Researcher: The target is uridine kinase from Erysipelotrichaceae: MWEKEREILRKRASEFPVPCIIAIDGRCGSGKTTLGTLLACDLHADLLHMDDFFLQEYQRTPSRYAAPGENVDHERVEEVLKQWRLHKPFSYQKFDCTKMALGETVSLVPGNILVVEGSYCMHPQLRKYYDYCVFVTIEPSLQQKRLLAREGEQKLAMFNARWIPLEETYFAALDVERQADLVLVSPSL

The starting nanobody, numbered sequentially along the chain like the target, is: QVQLVESGGGLVQPGGSLRLSCAASGFRIITFDMYWVRQAPGKGPEWLSHMLAGGSSTKYTDSVKGRFTISRDNAKNTLYLQMNSLKPDDTAVYYCVAGIGLPSHGDYWGQGTQVTVSS

Here is the predicted structure of the unmutated complex.
């Protein structure tokens, strides 16, 4: 899956001096997590998932939810990016949905390449850390089909009621697709 | 110790009313998007309504709009669903859900409460 796109990205990554950070933003259901995971494998890279950085309870204010691109703990993501750039061992905590708080500690020895994947990763405060930005999009009807098949009806209802509208507000307000260095369209299967 | 505990279900006649409660502990319900979802026997789950974090903004699916009202009491840390003009098709297990984030692991579900609408 993503064979041609991975080859393009492998070649592009080799053109940057290390340490190098590649960001993959895009629409939910587009396959960006699969692309990021496979690419990190291809490049022997570290992998950071934006889904480990949901808002902590103290951040969940009306103004935070109303502002485009703010539905992620980008403050903690930025700290991870800073620490990764220092090229010394460090740790961070994943947000744990069962605790609704920070949980598992991840220890990381920074390698030469980091892949950051997930919606909101091209937040303006994070973009300055990236050497290459990819945006992965998908046709709306295909997105619905994939989310239904992957998540089931319960989660699809939540995606349509809240998560997709928040993403679309972010993409539009911050012109995320146009700011990317490469735009990929998820193929029909 | 995060918990969502639904209550207030039961047997009611068509045209009747019920008020469901969802008592939350371990977090403040005002800081999360809160949802009501139902699942009828042999059917998939149906999103009914939500109340956005931090405010009073609400949304309803068409099948319950005008009949059901979502609300919360922040002091009691409790979400409510007022259900009026109940129909036999409203028979289901009703769940309270806290929306945490995107995508596949970003929600927390209560155990549910049974509502049965019949003569």
């Amino acid at each position: 899956m993503w064979e041609k796109e991975r080859e393009i990205l492998r070649k592009r990554a080799s053109e940057f001096p290390v340490p190098c950070i590649i960001a993959i933003d895009g629409r939910c259901g587009s396959g960006k997590t699969t692309l990021g995971t496979l690419l990190a494998c291809d490049l022997h890279a570290d992998l950071l998932h934006m889904d480990d950085f949901f808002l902590q309870e103290y951040q969940r204010t009306p103004s935070r939810y109303a502002a485009p691109g703010e539905n992620v703990d980008h403050e903690r993501v930025e700290e991870v990016l800073k620490q990764w750039r220092l090229h010394k061992p460090f740790s961070y905590q994943k947000f744990d949905c069962t605790k609704m708080a920070l949980g598992e500690t991840v220890s990381l020895v920074p390698g030469n390449i980091l892949v950051v994947e997930g919606s909101y990763c091209m937040h303006p405060q994070l973009r300055k850390y990236y050497d290459y930005c990819v945006f992965v999009t998908i046709e709306p009807s295909l997105q619905q089909k994939r989310l239904l098949a992957r998540e089931g009806e319960q989660k699809l209802a939540m995606f349509n009621a809240r998560w997709i509208p928040l993403e679309e507000t972010y993409f539009a307000a911050l012109d995320v697709e146009r700011q990317a260095d490469l735009v990929l369209v998820s193929p029909s299967l | 110790q995060v918990q969502l505990v639904e209550s207030g279900g039961g047997l009611v006649q068509p045209g009747g009313s019920l008020r469901l409660s969802c008592a939350a502990s371990g977090f403040r319900i005002i800081t999360f998007d809160m949802y009501w979802v139902r699942q009828a026997p042999g059917k998939g789950p149906e999103w009914l309504s939500h109340m956005l974090a931090g405010g009073s903004s609400t949304k309803y699916t068409d099948s319950v709009k005008g009949r059901f009202t979502i609300s919360r009491d922040n002091a009691k840390n409790t979400l409510y669903l007022q259900m009026n003009s109940l129909k036999p098709d409203d028979t289901a297990v009703y769940y309270c859900v806290a929306g945490i984030g995107l995508p596949s692991h970003g929600d927390y579900w209560g155990q549910g409460t049974q509502v049965t609408v019949s003569s």

Modeller: All structures and effects on binding here are computed predictions, not measurements.

Researcher: Is Gly99Pro, in the binder's CDR3, expected to enhance or reduce affinity?

Modeller: It is expected to reduce it, so Gly99 stays. The glycine only grazes the target's Arg60, Met158 and Trp163, yet with proline there is no reliable bound arrangement. Proline may forbid a backbone shape the loop needs here.

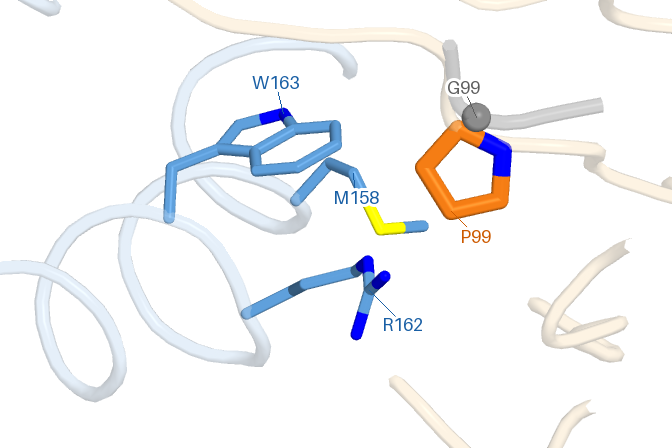
Gly99Pro near the target's Met158, Arg162 and Trp163, with the old side chain gray, the new one orange and target residues blue. Throughout, dashed lines are the polar contacts of just the one model drawn; the text follows the consensus of the predictions, so the two can differ.

Researcher: Does the Leu102Pro variant, also changed in CDR3, still hold onto the target as well?

Modeller: Yes, and the prediction is even better, making it the best design so far. Leucine lies against the target's Trp163 and Glu167. Proline keeps Trp163 and trades the acidic neighbour for Phe54 and Phe159. Its compact, nonpolar ring probably suits this aromatic cluster.

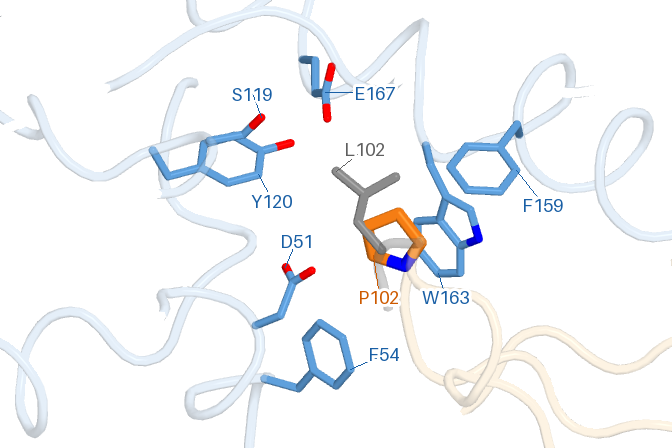
Leu102Pro with the target's Phe54, Phe159, Trp163 and Glu167.

Researcher: Following Pro103Gly next door, how does the binder compare with the best design so far?

Modeller: It is predicted to bind better, and the substitution is kept. Proline brushes the target's Asp51, Glu151 and Phe159, while glycine brushes Asp51, Phe54, Lys155 and Phe159. Such faint contacts don't explain the gain, though a flexible neighbour might help the binder's Pro102 settle.

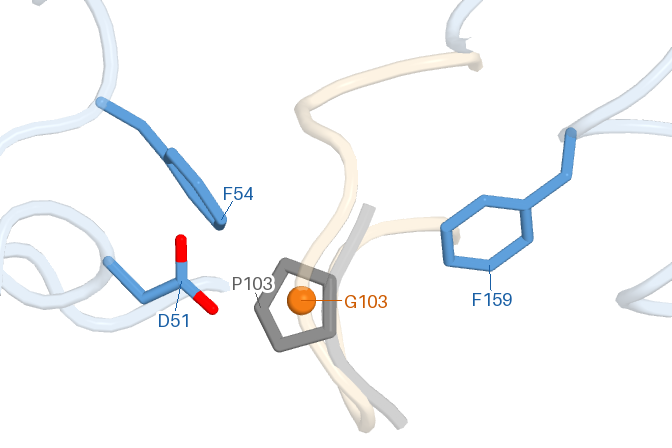
Pro103Gly with the target's Asp51, Phe54 and Phe159.

Researcher: What does Asp33Val, in CDR1, do to affinity?

Modeller: It lowers the predicted affinity and is dropped. Aspartate forms a salt bridge with Arg162, on a target helix. Valine rests against the target's Tyr65 instead, which apparently cannot make up for the lost charge pairing.

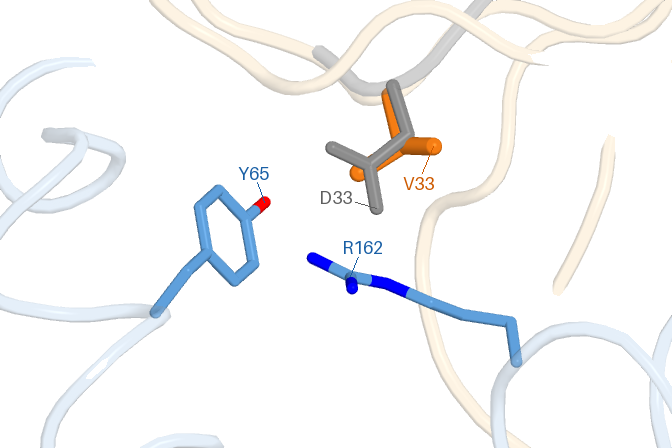
Asp33Val with the target's Tyr65 and Arg162.

Researcher: Is Asp33Tyr/Leu52Lys, spanning CDR1 and CDR2, expected to strengthen or weaken binding?

Modeller: It is expected to weaken it, so neither is kept. Tyrosine lies against the target's Tyr65 and Arg162, but the salt bridge is gone. Leu52 only skims Arg162, and lysine finds no stable partner. Elsewhere, the binder's Val2 gains a backbone hydrogen bond with the target's Thr98, while its Tyr108 leaves Met100. Losing the bridge is a plausible cause, but the lysine could contribute too.

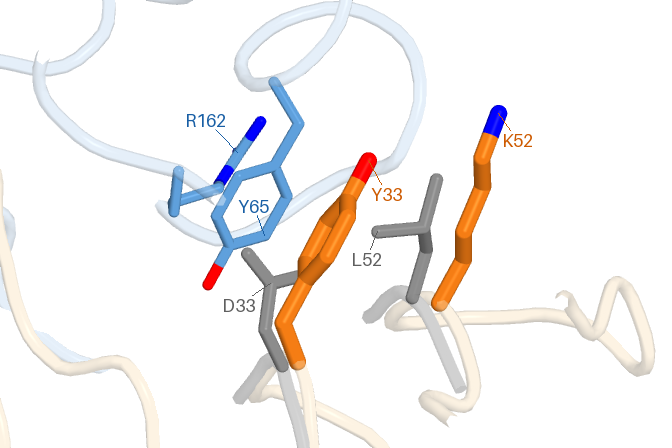
Asp33Tyr/Leu52Lys with the target's Tyr65 and Arg162.

Researcher: With Thr31Asn in CDR1, does the binder keep its grip?

Modeller: Yes, its modelled grip improves, and this becomes the best design so far. Both residues sit against the target's Glu57 and hydrogen-bond to it, and both make a backbone hydrogen bond to Tyr65. Asparagine's amide suits an acidic partner, but the unchanged contacts leave the improvement unexplained.

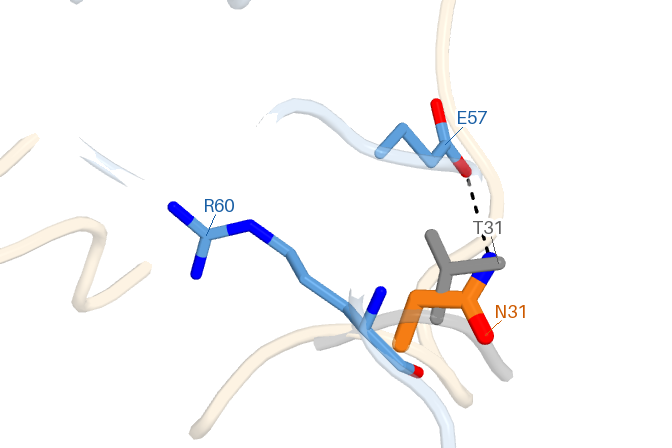
Thr31Asn with the target's Glu57 and Arg60.

Researcher: How does Asp33Val/Ile100Val, in CDR1 and CDR3, compare with the best design so far?

Modeller: It is predicted to bind far worse and is discarded. Val33 touches the target's Met158 instead of pairing with Arg162. The binder's Val100 retains isoleucine's backbone hydrogen bond to Arg60 and its contacts with the target's Phe95, Cys97 and Met100. However, the binder shifts, and its Asn31 loses the bond to Tyr65 while gaining one to Arg60's backbone. Asp33Val alone was a smaller setback, on an earlier design, so shortening isoleucine may add to the damage.

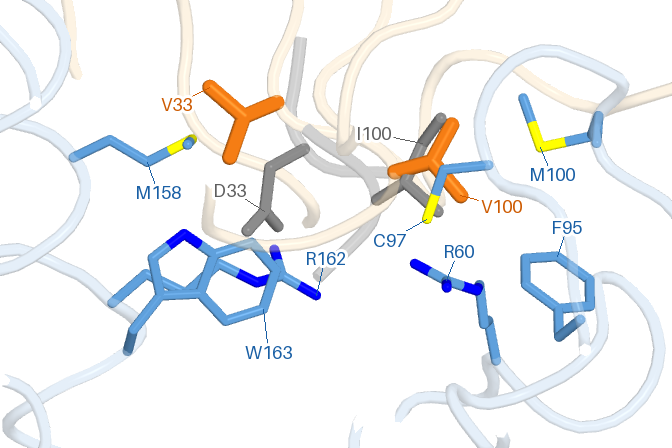
Asp33Val/Ile100Val with the target's Arg60, Phe95, Cys97, Met100, Met158 and Arg162.

Researcher: What effect does Phe27Val, in CDR1, have on affinity?

Modeller: Computed affinity falls, so Phe27 remains. The ring rests on Met100, in a target strand. Valine touches both Met100 and Glu57, but the binder's Val2 loses the target's Lys99, and its Asn31 loses the bond to Tyr65, despite new framework contacts. The larger ring may help position CDR1.

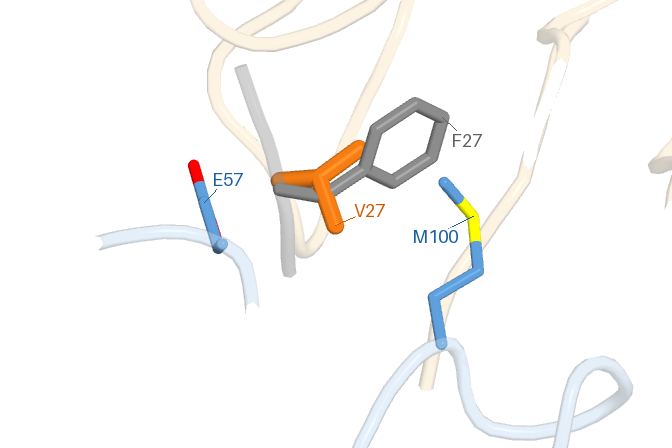
Phe27Val with the target's Glu57 and Met100.

Researcher: Should we expect Ser104Leu, in CDR3, to enhance or reduce affinity?

Modeller: Neither, as the prediction is about the same, and serine stays. Both residues make a backbone hydrogen bond to the target's Lys155, and leucine's nonpolar bulk finds no additional partner.

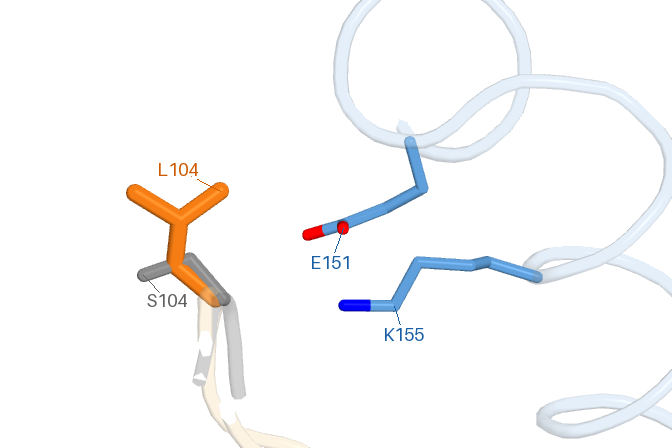
Ser104Leu with the target's Glu151 and Lys155.

Researcher: Does the Tyr35Leu variant, changed in CDR1, hold on as well as before?

Modeller: No, it is predicted to hold on less well and is set aside. Either side chain meets the target's Met158, but with leucine the surroundings rearrange. The binder gains contacts through Gln39, Pro45 and His50, while its Trp47 leaves Ala157, Leu52 leaves Arg162 and Asn31 loses its bond to Tyr65. Tyrosine's broad ring may seat the binder better against the helix carrying Met158.

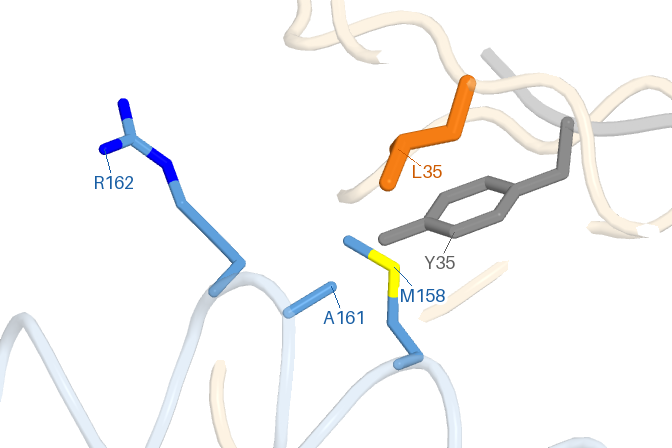
Tyr35Leu with the target's Met158, Ala161 and Arg162.

Researcher: After Phe32Gln in CDR1, how does binding compare with the best design so far?

Modeller: It is modelled as far worse, so Phe32 stays. The ring lies against the target's Glu57, Arg60 and Met100. Glutamine keeps Met100 and hydrogen-bonds to Arg60, but gives up Glu57, and the binder's Asn31 again loses its bond to Tyr65. Charged side chains have nonpolar stems, and covering those with a flat ring seems worth more here than a new hydrogen bond.

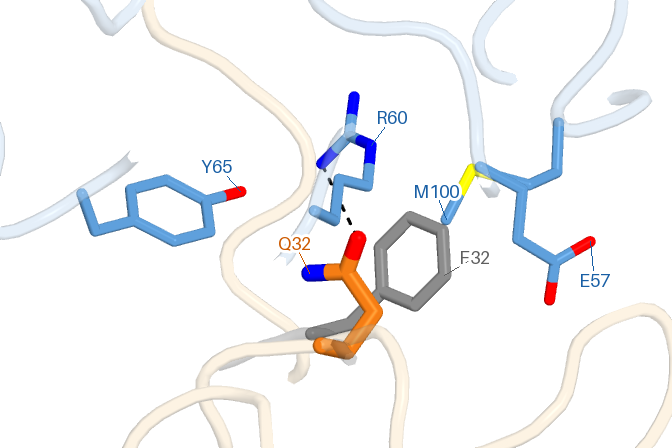
Phe32Gln with the target's Glu57, Arg60, Tyr65 and Met100.

Researcher: What does Pro102Val do to the binder's affinity?

Modeller: It lowers it in the prediction, and proline is retained. Of the target's Phe54, Phe159 and Trp163, valine keeps only Trp163. Like the original leucine, it misses both phenylalanines, suggesting that proline's shape or backbone constraint matters beyond being nonpolar.

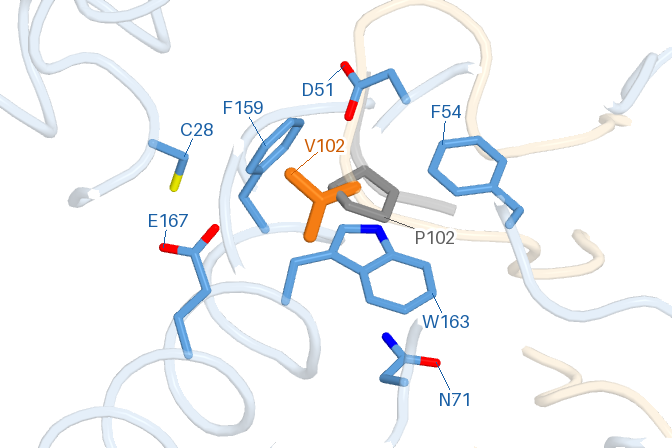
Pro102Val with the target's Phe54, Phe159 and Trp163.

Researcher: Is Ser104His/Tyr108Phe, both in CDR3, expected to be affinity-enhancing or affinity-reducing?

Modeller: It is expected to be enhancing, and the pair joins the best design so far. Histidine preserves the backbone hydrogen bond to the target's Lys155 and adds a hydrogen bond to Glu151, which leucine's side chain could not offer. Phenylalanine lies on the target's Thr98 and Met100 just as tyrosine does, without the hydroxyl. The new bond is a plausible explanation, but neither substitution appears alone, so the credit cannot be assigned.

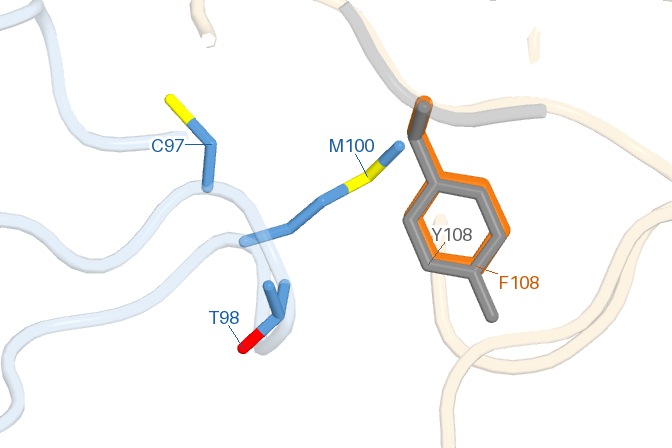
Tyr108Phe with the target's Cys97, Thr98 and Met100.

Researcher: Does the Pro102Tyr variant still hold the target as firmly?

Modeller: No, its predicted hold is far weaker, and proline stays. Tyrosine keeps the target's Phe54 and Trp163 and reaches Asp51 and Tyr120, but loses Phe159. The binder's His104 also loses its bond to Glu151, its Phe108 leaves Thr98 and its Val37 leaves Gln154. The large ring probably displaces the loop from the fit proline allows.

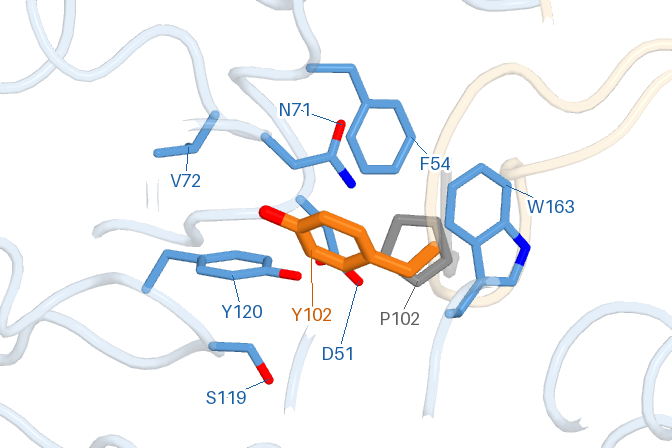
Pro102Tyr with the target's Asp51, Phe54, Tyr120 and Trp163.

Researcher: Following Gly106Leu in CDR3, how does the binder compare with the best design so far?

Modeller: It is predicted to bind far worse, so glycine is kept. Glycine barely reaches the target's Phe54 and Cys97, whereas leucine sits against both. The binder's Trp47 gains Met158 and its Val37 loses Gln154. These contacts hardly explain so large a drop; the loop may need glycine's small size or backbone freedom.

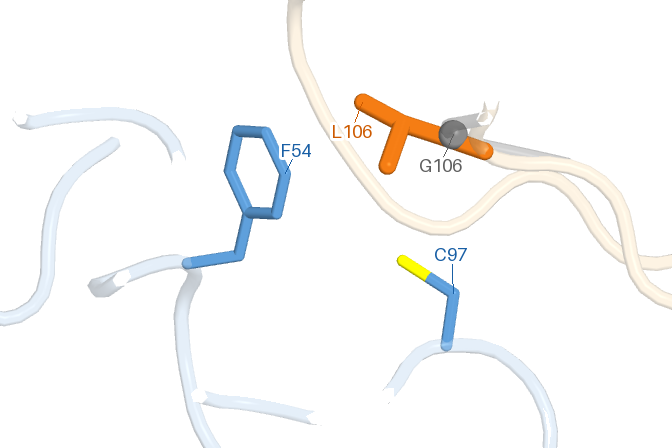
Gly106Leu with the target's Phe54 and Cys97.

Researcher: Which design is best overall?

Modeller: The one carrying Thr31Asn/Leu102Pro/Pro103Gly/Ser104His/Tyr108Phe. It is predicted to bind far better than the start, with a confidently modelled interface: QVQLVESGGGLVQPGGSLRLSCAASGFRIINFDMYWVRQAPGKGPEWLSHMLAGGSSTKYTDSVKGRFTISRDNAKNTLYLQMNSLKPDDTAVYYCVAGIGPGHHGDFWGQGTQVTVSS

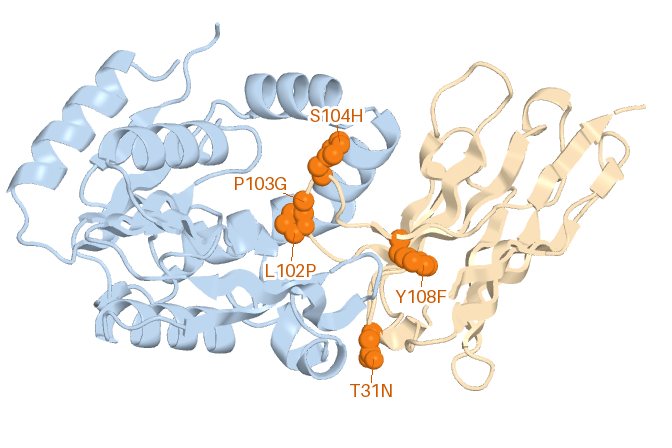
The whole final complex, with the target pale blue, the binder pale orange and side chains that differ from the start as orange spheres.

Researcher: What does this target want from a binder?

Modeller: In CDR3, the predictions favor a compact proline at 102 against the target's Phe54, Phe159 and Trp163, with glycines at 99, 103 and 106. They favor keeping the binder's Ile100 on the nonpolar patch of Phe54, Phe95, Cys97 and Met100. His104, bonding to the target's Glu151, and Phe108, lying on Thr98 and Met100, are supported as a pair.

In CDR1, they favor aromatic rings at 27 and 32 against the target's Met100 and at 35 against Met158, asparagine at 31 for Glu57, and a negative charge at 33 for Arg162. The binder's Asp107 salt bridge to Lys155 and its framework contacts around Gln154 also carry the modelled interface, though no step substitutes those residues.

The predictions argue against removing the charge at 33, trading the CDR1 rings for smaller or polar side chains, putting proline at 99, or adding bulk at 102 or 106, even when doing so creates new contacts.